Biochemist: The target is an MmcQ/YjbR family DNA-binding protein from Bacillota.

Target sequence: MTRQELFTWIRQQYGTEPEYPWHDWNAVLRHNDNNKWYGVVLEVSADKLGLPEAGIVDVLNVKSDPLLIGSLRGQDGYFPAYHMNKEKWLSIQLGKPELDDAIKDLLSLSYELTAPKKRNSKLSAKNPGDSANGKEKETDDG

Starting binder: MNLTPRQREKLERFIEELEKNPGEPIDPDRVLEVMIGIGNEEAIDIINSQGDDVTIEHLKELLQ

Predicted starting complex, target first:
């Protein structure tokens, strides 16, 4: 999934546009209602990710839970979050078609974790402990 | 810490913005936006180590 394919997908799923607060190609994916970030697309030198190729790659940063982050980081195309809190965010390399389904799943989770609590009630029902609100480690509303 | 004059100016403006509303919670996304825009890797890492609990004092310490 390329950066442009990702932006087409989020327009269709969430009705949101990428924002460019730094006046470059780095983009913020933000909810329309609470303005929370649910994703960040950053250009990164490949060597900063430990990749053998030369040049710039795109990464998608998503919010996730510490257990899922711990299980994924270090696998091909997953990295400790670039420029963001590594305990709450995860980097996923864009431009790898084999990651398309994972990107959609992880971005959907990030969107739900950052949604207003009223919308988030359906996610909490899918994750037992919704009435306990934020006591389940599988959901991170921070 | 080794901020360039431009990086220092950006951080000082952000601290002034936060000081205008001293009772309001600091938005972690706004902190990230500012720190990524400053682009100082060491400063980004220091602030990220605070998680969502970044304070004005943490930001001022970067100016030391």
């Amino acid at each position: 999934m390329t950066r442009q394919e990702l932006f087409t997908w989020i327009r269709q799923q969430y009705g949101t546009e990428p924002e460019y607060p730094w006046h470059d190609w780095n983009a913020v994916l933000r909810h329309n209602d609470n303005n929370k970030w649910y994703g960040v697309v950053l250009e990164v030198s490949a060597d900063k990710l430990g990749l053998p190729e030369a040049g710039i790659v795109d990464v998608l940063n998503v919010k996730s839970d510490p257990l899922l982050i711990g299980s994924l980081r270090g696998q091909d195309g997953y990295f400790p979050a670039y420029h963001m809190n590594k305990e709450k965010w995860l980097s996923i390399q864009l431009g790898k078609p084999e990651l398309d389904d994972a990107i959609k799943d992880l971005l959907s989770l990030s969107y739900e974790l950052t949604a207003p609590k009223k919308r988030n009630s359906k996610l909490s029902a899918k994750n037992p402990g919704d009435s306990a609100n934020g006591k389940e480690k599988e959901t991170d509303d921070g | 810490m080794n901020l360039t004059p431009r990086q220092r100016e950006k951080l000082e403006r952000f601290i002034e913005e936060l000081e205008k509303n001293p009772g309001e919670p600091i938005d972690p996304d706004r902190v990230l936006e500012v720190m990524i825009g400053i682009g100082n890797e060491e400063a980004i890492d220091i602030i990220n180590s605070q998680g969502d609990d970044v304070t004005i004092e943490h930001l001022k310490e970067l100016l030391q």

Structural biologist: All structures here are models, and all binding effects are predicted from them rather than measured.

Biochemist: The first step is E33L + G37N in the binder. What happens?

Structural biologist: It is predicted to diminish binding sharply. Binder E33, in helix 2, lies against target P21, W22 and W37 and hydrogen-bonds to W22 through its backbone, while binder G37 just grazes W22. The variant has no reliable placement on the target. Losing the carboxylate or crowding the glycine's space could be responsible.

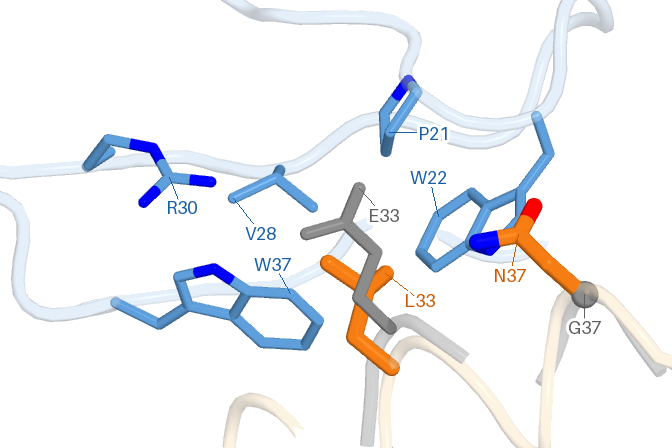
E33L + G37N laid onto the earlier pose near target P21, W22 and W37, with old side chains gray, new ones orange and target residues blue. These views use one predicted model apiece and draw its polar contacts as dashes; only those that persist from model to model count as bonds in the text.

Biochemist: What about G37A + I44V?

Structural biologist: That scores far below the running best, with no dependable bound arrangement. Alanine adds a methyl near target W22, and valine shortens the helix 3 side chain resting on target H83. Both changes are small, so the fit may be tight.

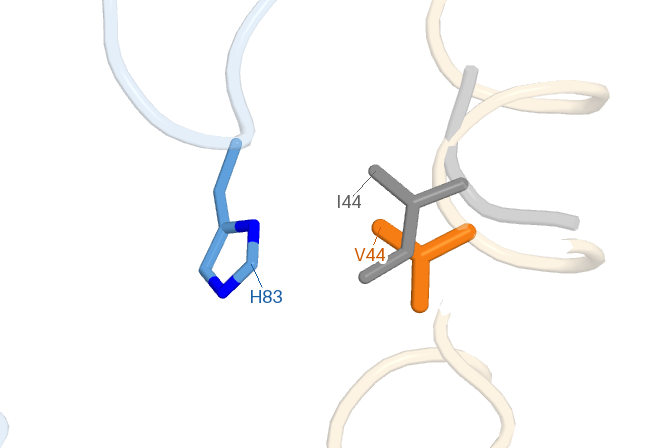
I44V beside target H83.

Biochemist: And E33M + E41D?

Structural biologist: Predicted binding drops steeply, and the binder's position becomes uncertain. Binder E41, in helix 3, forms a salt bridge with target K48 and both touches and hydrogen-bonds to target H83. Aspartate keeps the charge but may lack the reach, while methionine removes the charge at 33.

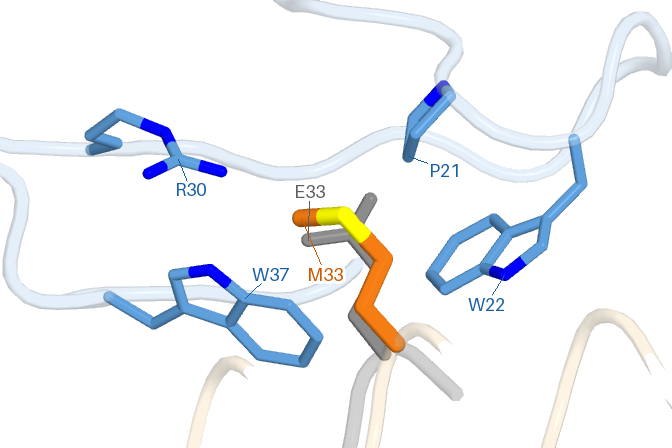
E33M near target P21, W22, R30 and W37.

Biochemist: How does D29N + G37I fare?

Structural biologist: It lands far below the running best, without a trustworthy docking. Binder D29, in helix 2, leans on target W37 and hydrogen-bonds to its backbone. A neutral amide may be a weaker acceptor there, and isoleucine adds bulk where glycine has no side chain.

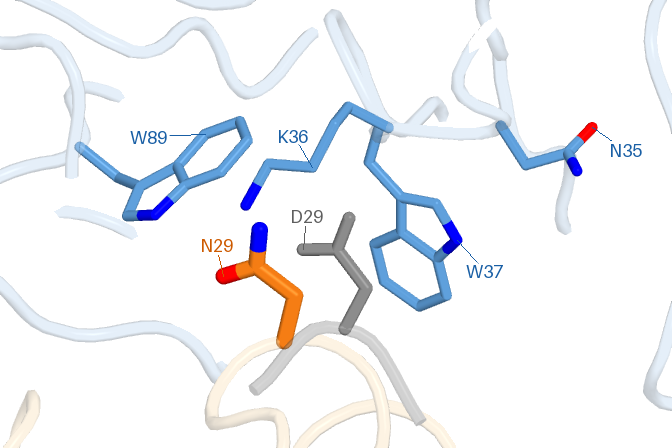
D29N laid onto the earlier pose near target N35, K36 and W37.

Biochemist: What does E41S + D52S do?

Structural biologist: It is predicted to diminish binding greatly, and no clear complex emerges. Binder D52, in a loop, pairs with target K88, much as E41 pairs with target K48. Short, neutral serines can form neither salt bridge, which plausibly explains the loss.

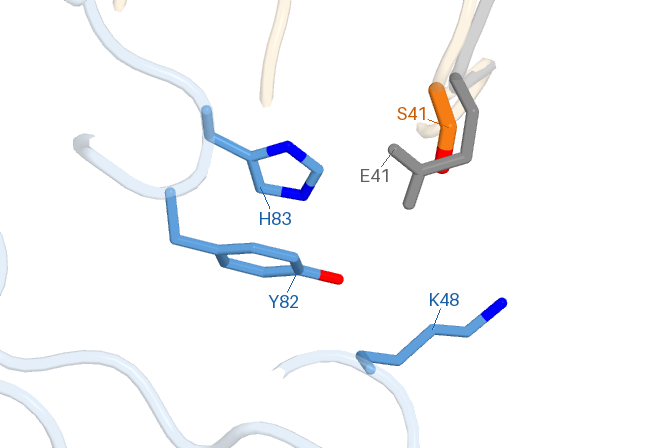
E41S near target K48, Y82 and H83.

Biochemist: Suppose we take E33A + D52E.

Structural biologist: The pair scores well beneath the running best, with the binding geometry unresolved. Glutamate at 52 could in principle still pair with target K88, whereas alanine removes most of the side chain lying against target P21, W22 and W37. I suspect position 33, but cannot separate the two.

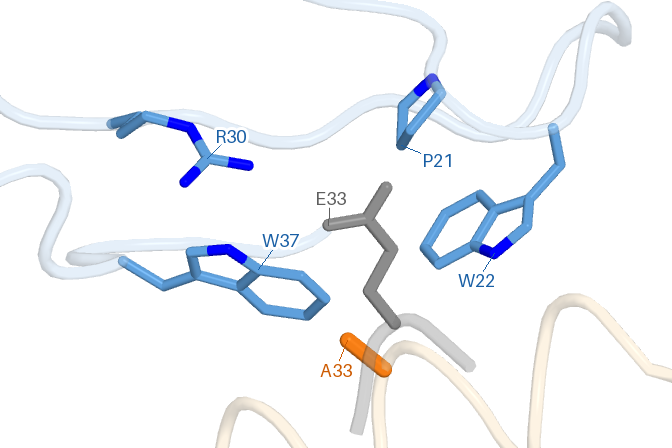
E33A near target P21, W22, R30 and W37.

Biochemist: Where does E33I + E41K come out?

Structural biologist: Far below the running best, with no settled orientation. Lysine puts a positive charge where E41 meets target K48, inviting repulsion. Isoleucine replaces the flexible glutamate by the target's tryptophans with a branched side chain that may fit poorly.

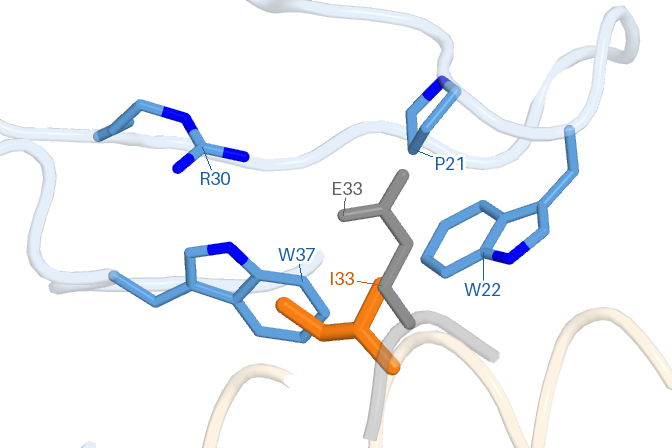
E33I laid onto the earlier pose near target P21, W22, R30 and W37.

Biochemist: And E33M + I44T?

Structural biologist: A large fall in binding is predicted, and the binder cannot be placed reliably. Threonine offers target H83 a smaller, more polar surface than isoleucine. Methionine resembles glutamate in length, so a long side chain may not be enough at 33, though the threonine clouds that inference.

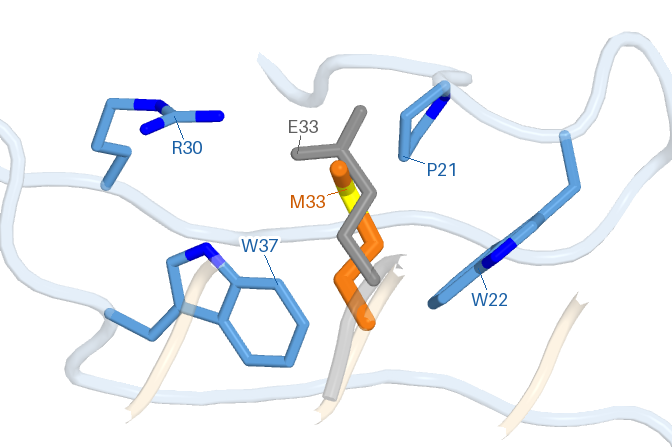
E33M beside target P21, W22, R30 and W37.

Biochemist: What comes of E33D + I44F?

Structural biologist: This too scores far below the running best and yields no credible complex. Aspartate keeps the charge at 33 but has less chain to lay against the target's proline and tryptophans. Phenylalanine may be too bulky for the place I44 occupies on target H83.

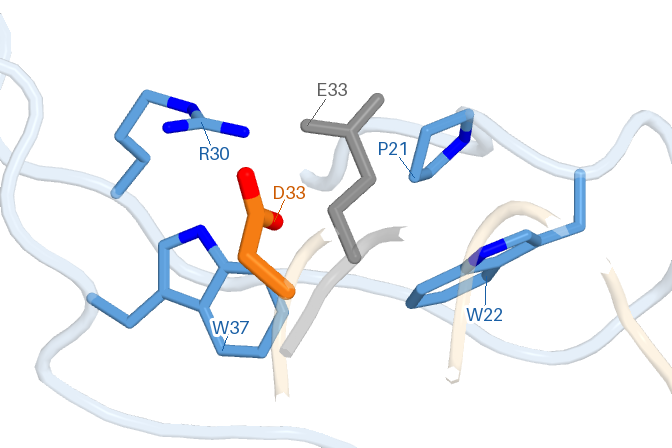
E33D near target P21, W22, R30 and W37.

Biochemist: How about E41S + N48F?

Structural biologist: It is predicted to diminish binding heavily, leaving the arrangement in doubt. Binder N48, in helix 3, hydrogen-bonds to the backbone of target H83, touches M84 and N85, and bonds to N85 through its own backbone. Phenylalanine cannot make the side-chain bond and may crowd that loop, while serine gives up the salt bridge at 41.

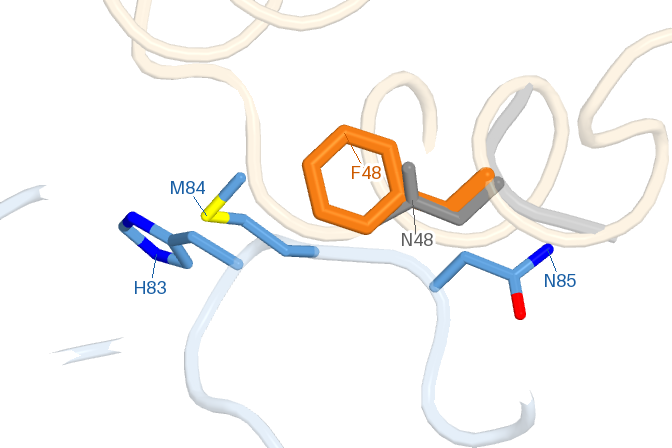
N48F laid onto the earlier pose near target H83, M84 and N85.

Biochemist: What is the result for L32Q + I44V?

Structural biologist: It scores below the running best. Glutamine at 32, in helix 2, touches target W37 and M84 as leucine does, and valine still meets target H83. However, binder E41 loses its hydrogen bond to H83, so the fit around that histidine may loosen. Since this variant docks with V44, the earlier G37A + I44V result casts suspicion on the alanine.

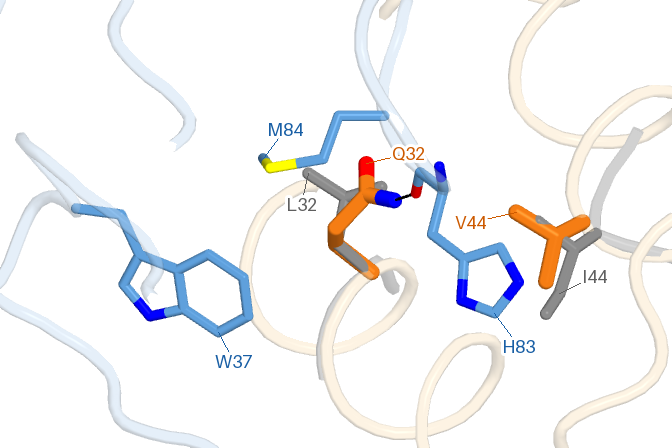
L32Q + I44V near target W37, H83 and M84.

Biochemist: And E33L + E41A?

Structural biologist: Predicted binding falls a long way, with no convincing pose. Alanine cannot bridge to target K48 or offer H83 a side-chain hydrogen bond. Leucine might seem suited to the target's tryptophans, but any benefit is invisible with both glutamates gone.

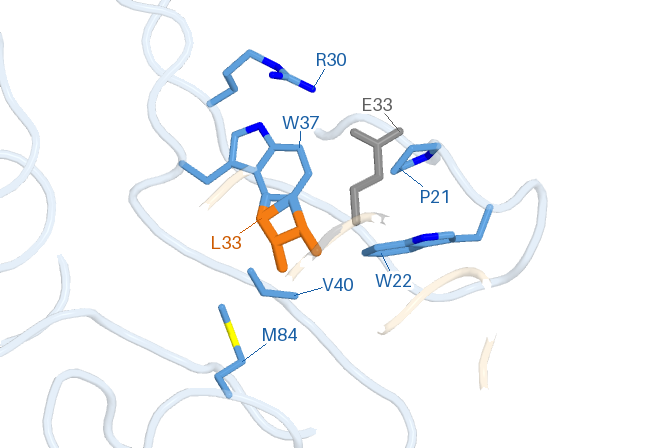
E33L near target P21, W22, W37 and M84.

Biochemist: What happens with P28L + N48T?

Structural biologist: It is predicted to boost binding and becomes the running best. Threonine keeps the contact with target M84 and the backbone bond to N85, but gives up the bond to H83 and the packing against N85. Binder L32 also loses touch with M84, so the contacts do not explain the gain. Position 28 makes no lasting target contact with either residue, though replacing proline might affect helix 2.

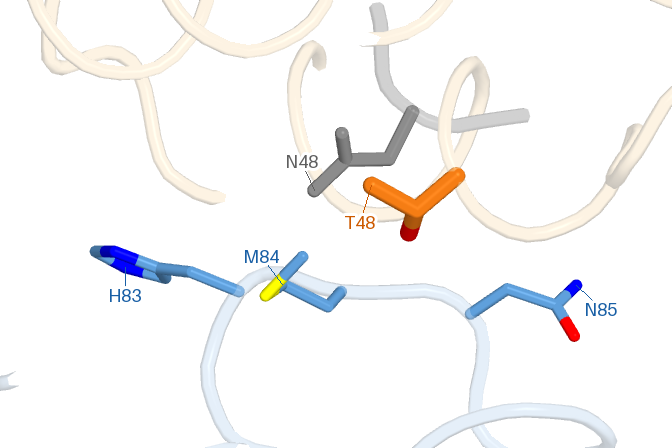
N48T near target H83, M84 and N85.

Biochemist: On that background, what does E41R + D52K do?

Structural biologist: It scores far below the running best and has no well-defined docking. In the running best, E41 bridges to target K48 and hydrogen-bonds to Y82 and H83, while D52 pairs with target K88. Reversing both charges would set positive groups against those lysines, probably turning attraction into repulsion.

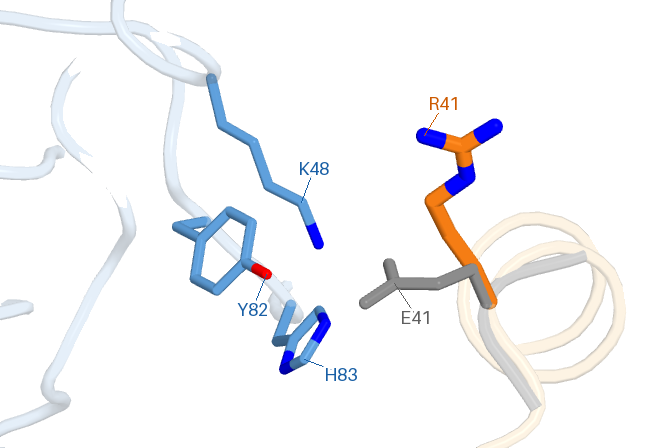
E41R laid onto the earlier pose near target K48, Y82 and H83.

Biochemist: And I26A + E33K?

Structural biologist: The pair is predicted to diminish binding severely, and the placement is unreliable. Binder I26, in a loop, has no persistent target contact, though trimming it could disturb the binder's fold. Lysine reverses the charge at 33, beside target P21, W22 and W37, and may be unwelcome with target R30 nearby.

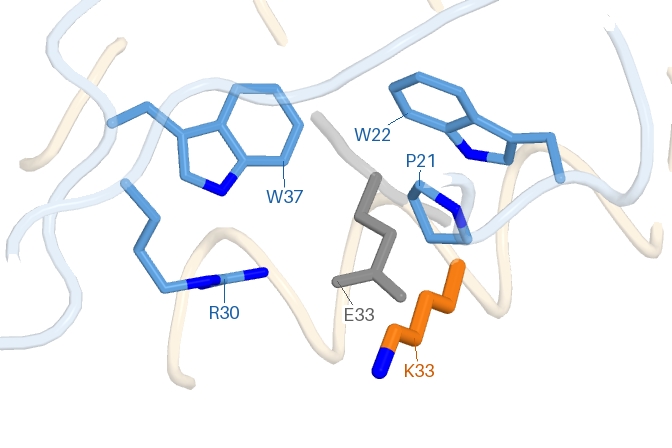
E33K near target P21, W22, R30 and W37.

Biochemist: What about I46E + T48A?

Structural biologist: It scores above the running best and takes its place. Alanine retains the contact with target M84 and the backbone bond to N85, suggesting that a small side chain suffices at 48. Binder L32 regains M84, while E41 loses its hydrogen bond to target H83. Position 46, in helix 3, has no regular target contact before or after, and I cannot assign the gain to either mutation.

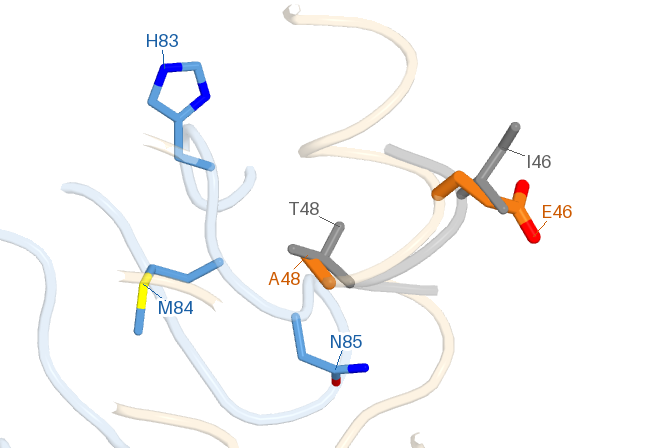
I46E + T48A, with target H83, M84 and N85.

Biochemist: How does L28K + L32T do?

Structural biologist: It is predicted to boost binding, so both mutations are kept. Threonine touches target W37 and M84 just as leucine does, and lysine at 28 forms no consistent target contact. Salt bridges present in the previous running best, from binder D29 to target K36 and binder E33 to target R30, disappear. The contacts therefore leave this gain unexplained.

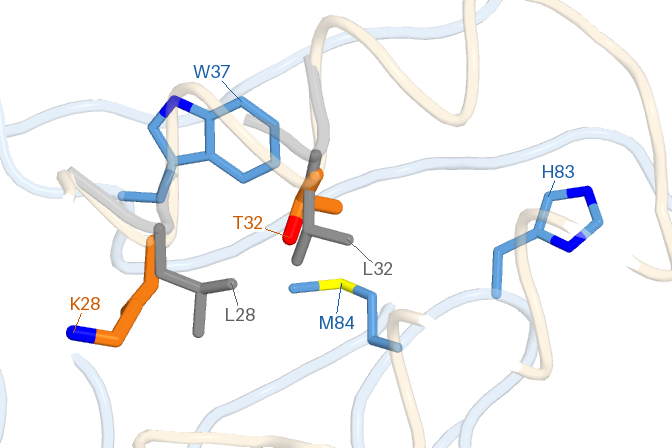
L28K + L32T, with target W37, H83 and M84.

Biochemist: Which design is best overall?

Structural biologist: That one, carrying P28K + L32T + I46E + N48A relative to the start. It scores far above the starting binder, and its interface is predicted with confidence.

Final binder: MNLTPRQREKLERFIEELEKNPGEPIDKDRVTEVMIGIGNEEAIDEIASQGDDVTIEHLKELLQ

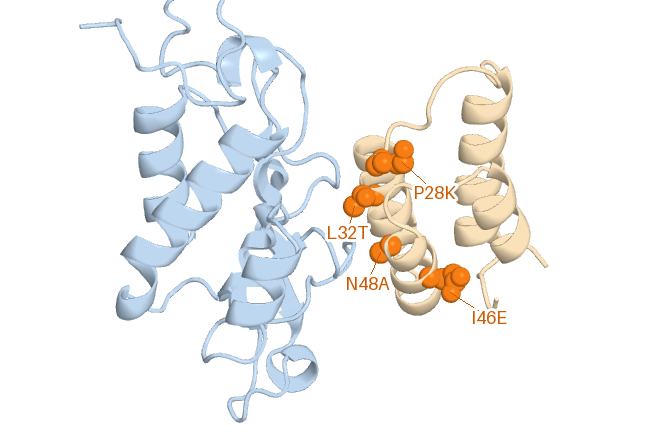
The final complex, with the target pale blue, the binder pale orange and side chains that differ from the start as orange spheres.

Biochemist: So what does this target want from a binder?

Structural biologist: The predictions favor close packing against its tryptophans and its H83 loop, supported by acidic side chains. In binder helix 2, D29 bonds to the backbone of target W37, E33 lies against P21, W22 and W37, and the nonpolar I36 sits against W22 and H83. Threonine serves at 32, touching W37 and M84.

In binder helix 3, E41 reaches target K48, Y82 and H83, and I44 supplies a nonpolar surface for H83. A small residue at 48 meets target M84 while its backbone bonds to N85. In the following loop, binder D52 pairs with target K88.

The predictions argue against replacing binder E33, E41 or G37, since every variant that does so scores far lower. They also discourage removing the charge at 29 or 52, resizing I44 and putting a bulky ring at 48. Because mutations always come in pairs, these preferences for individual positions remain inferences.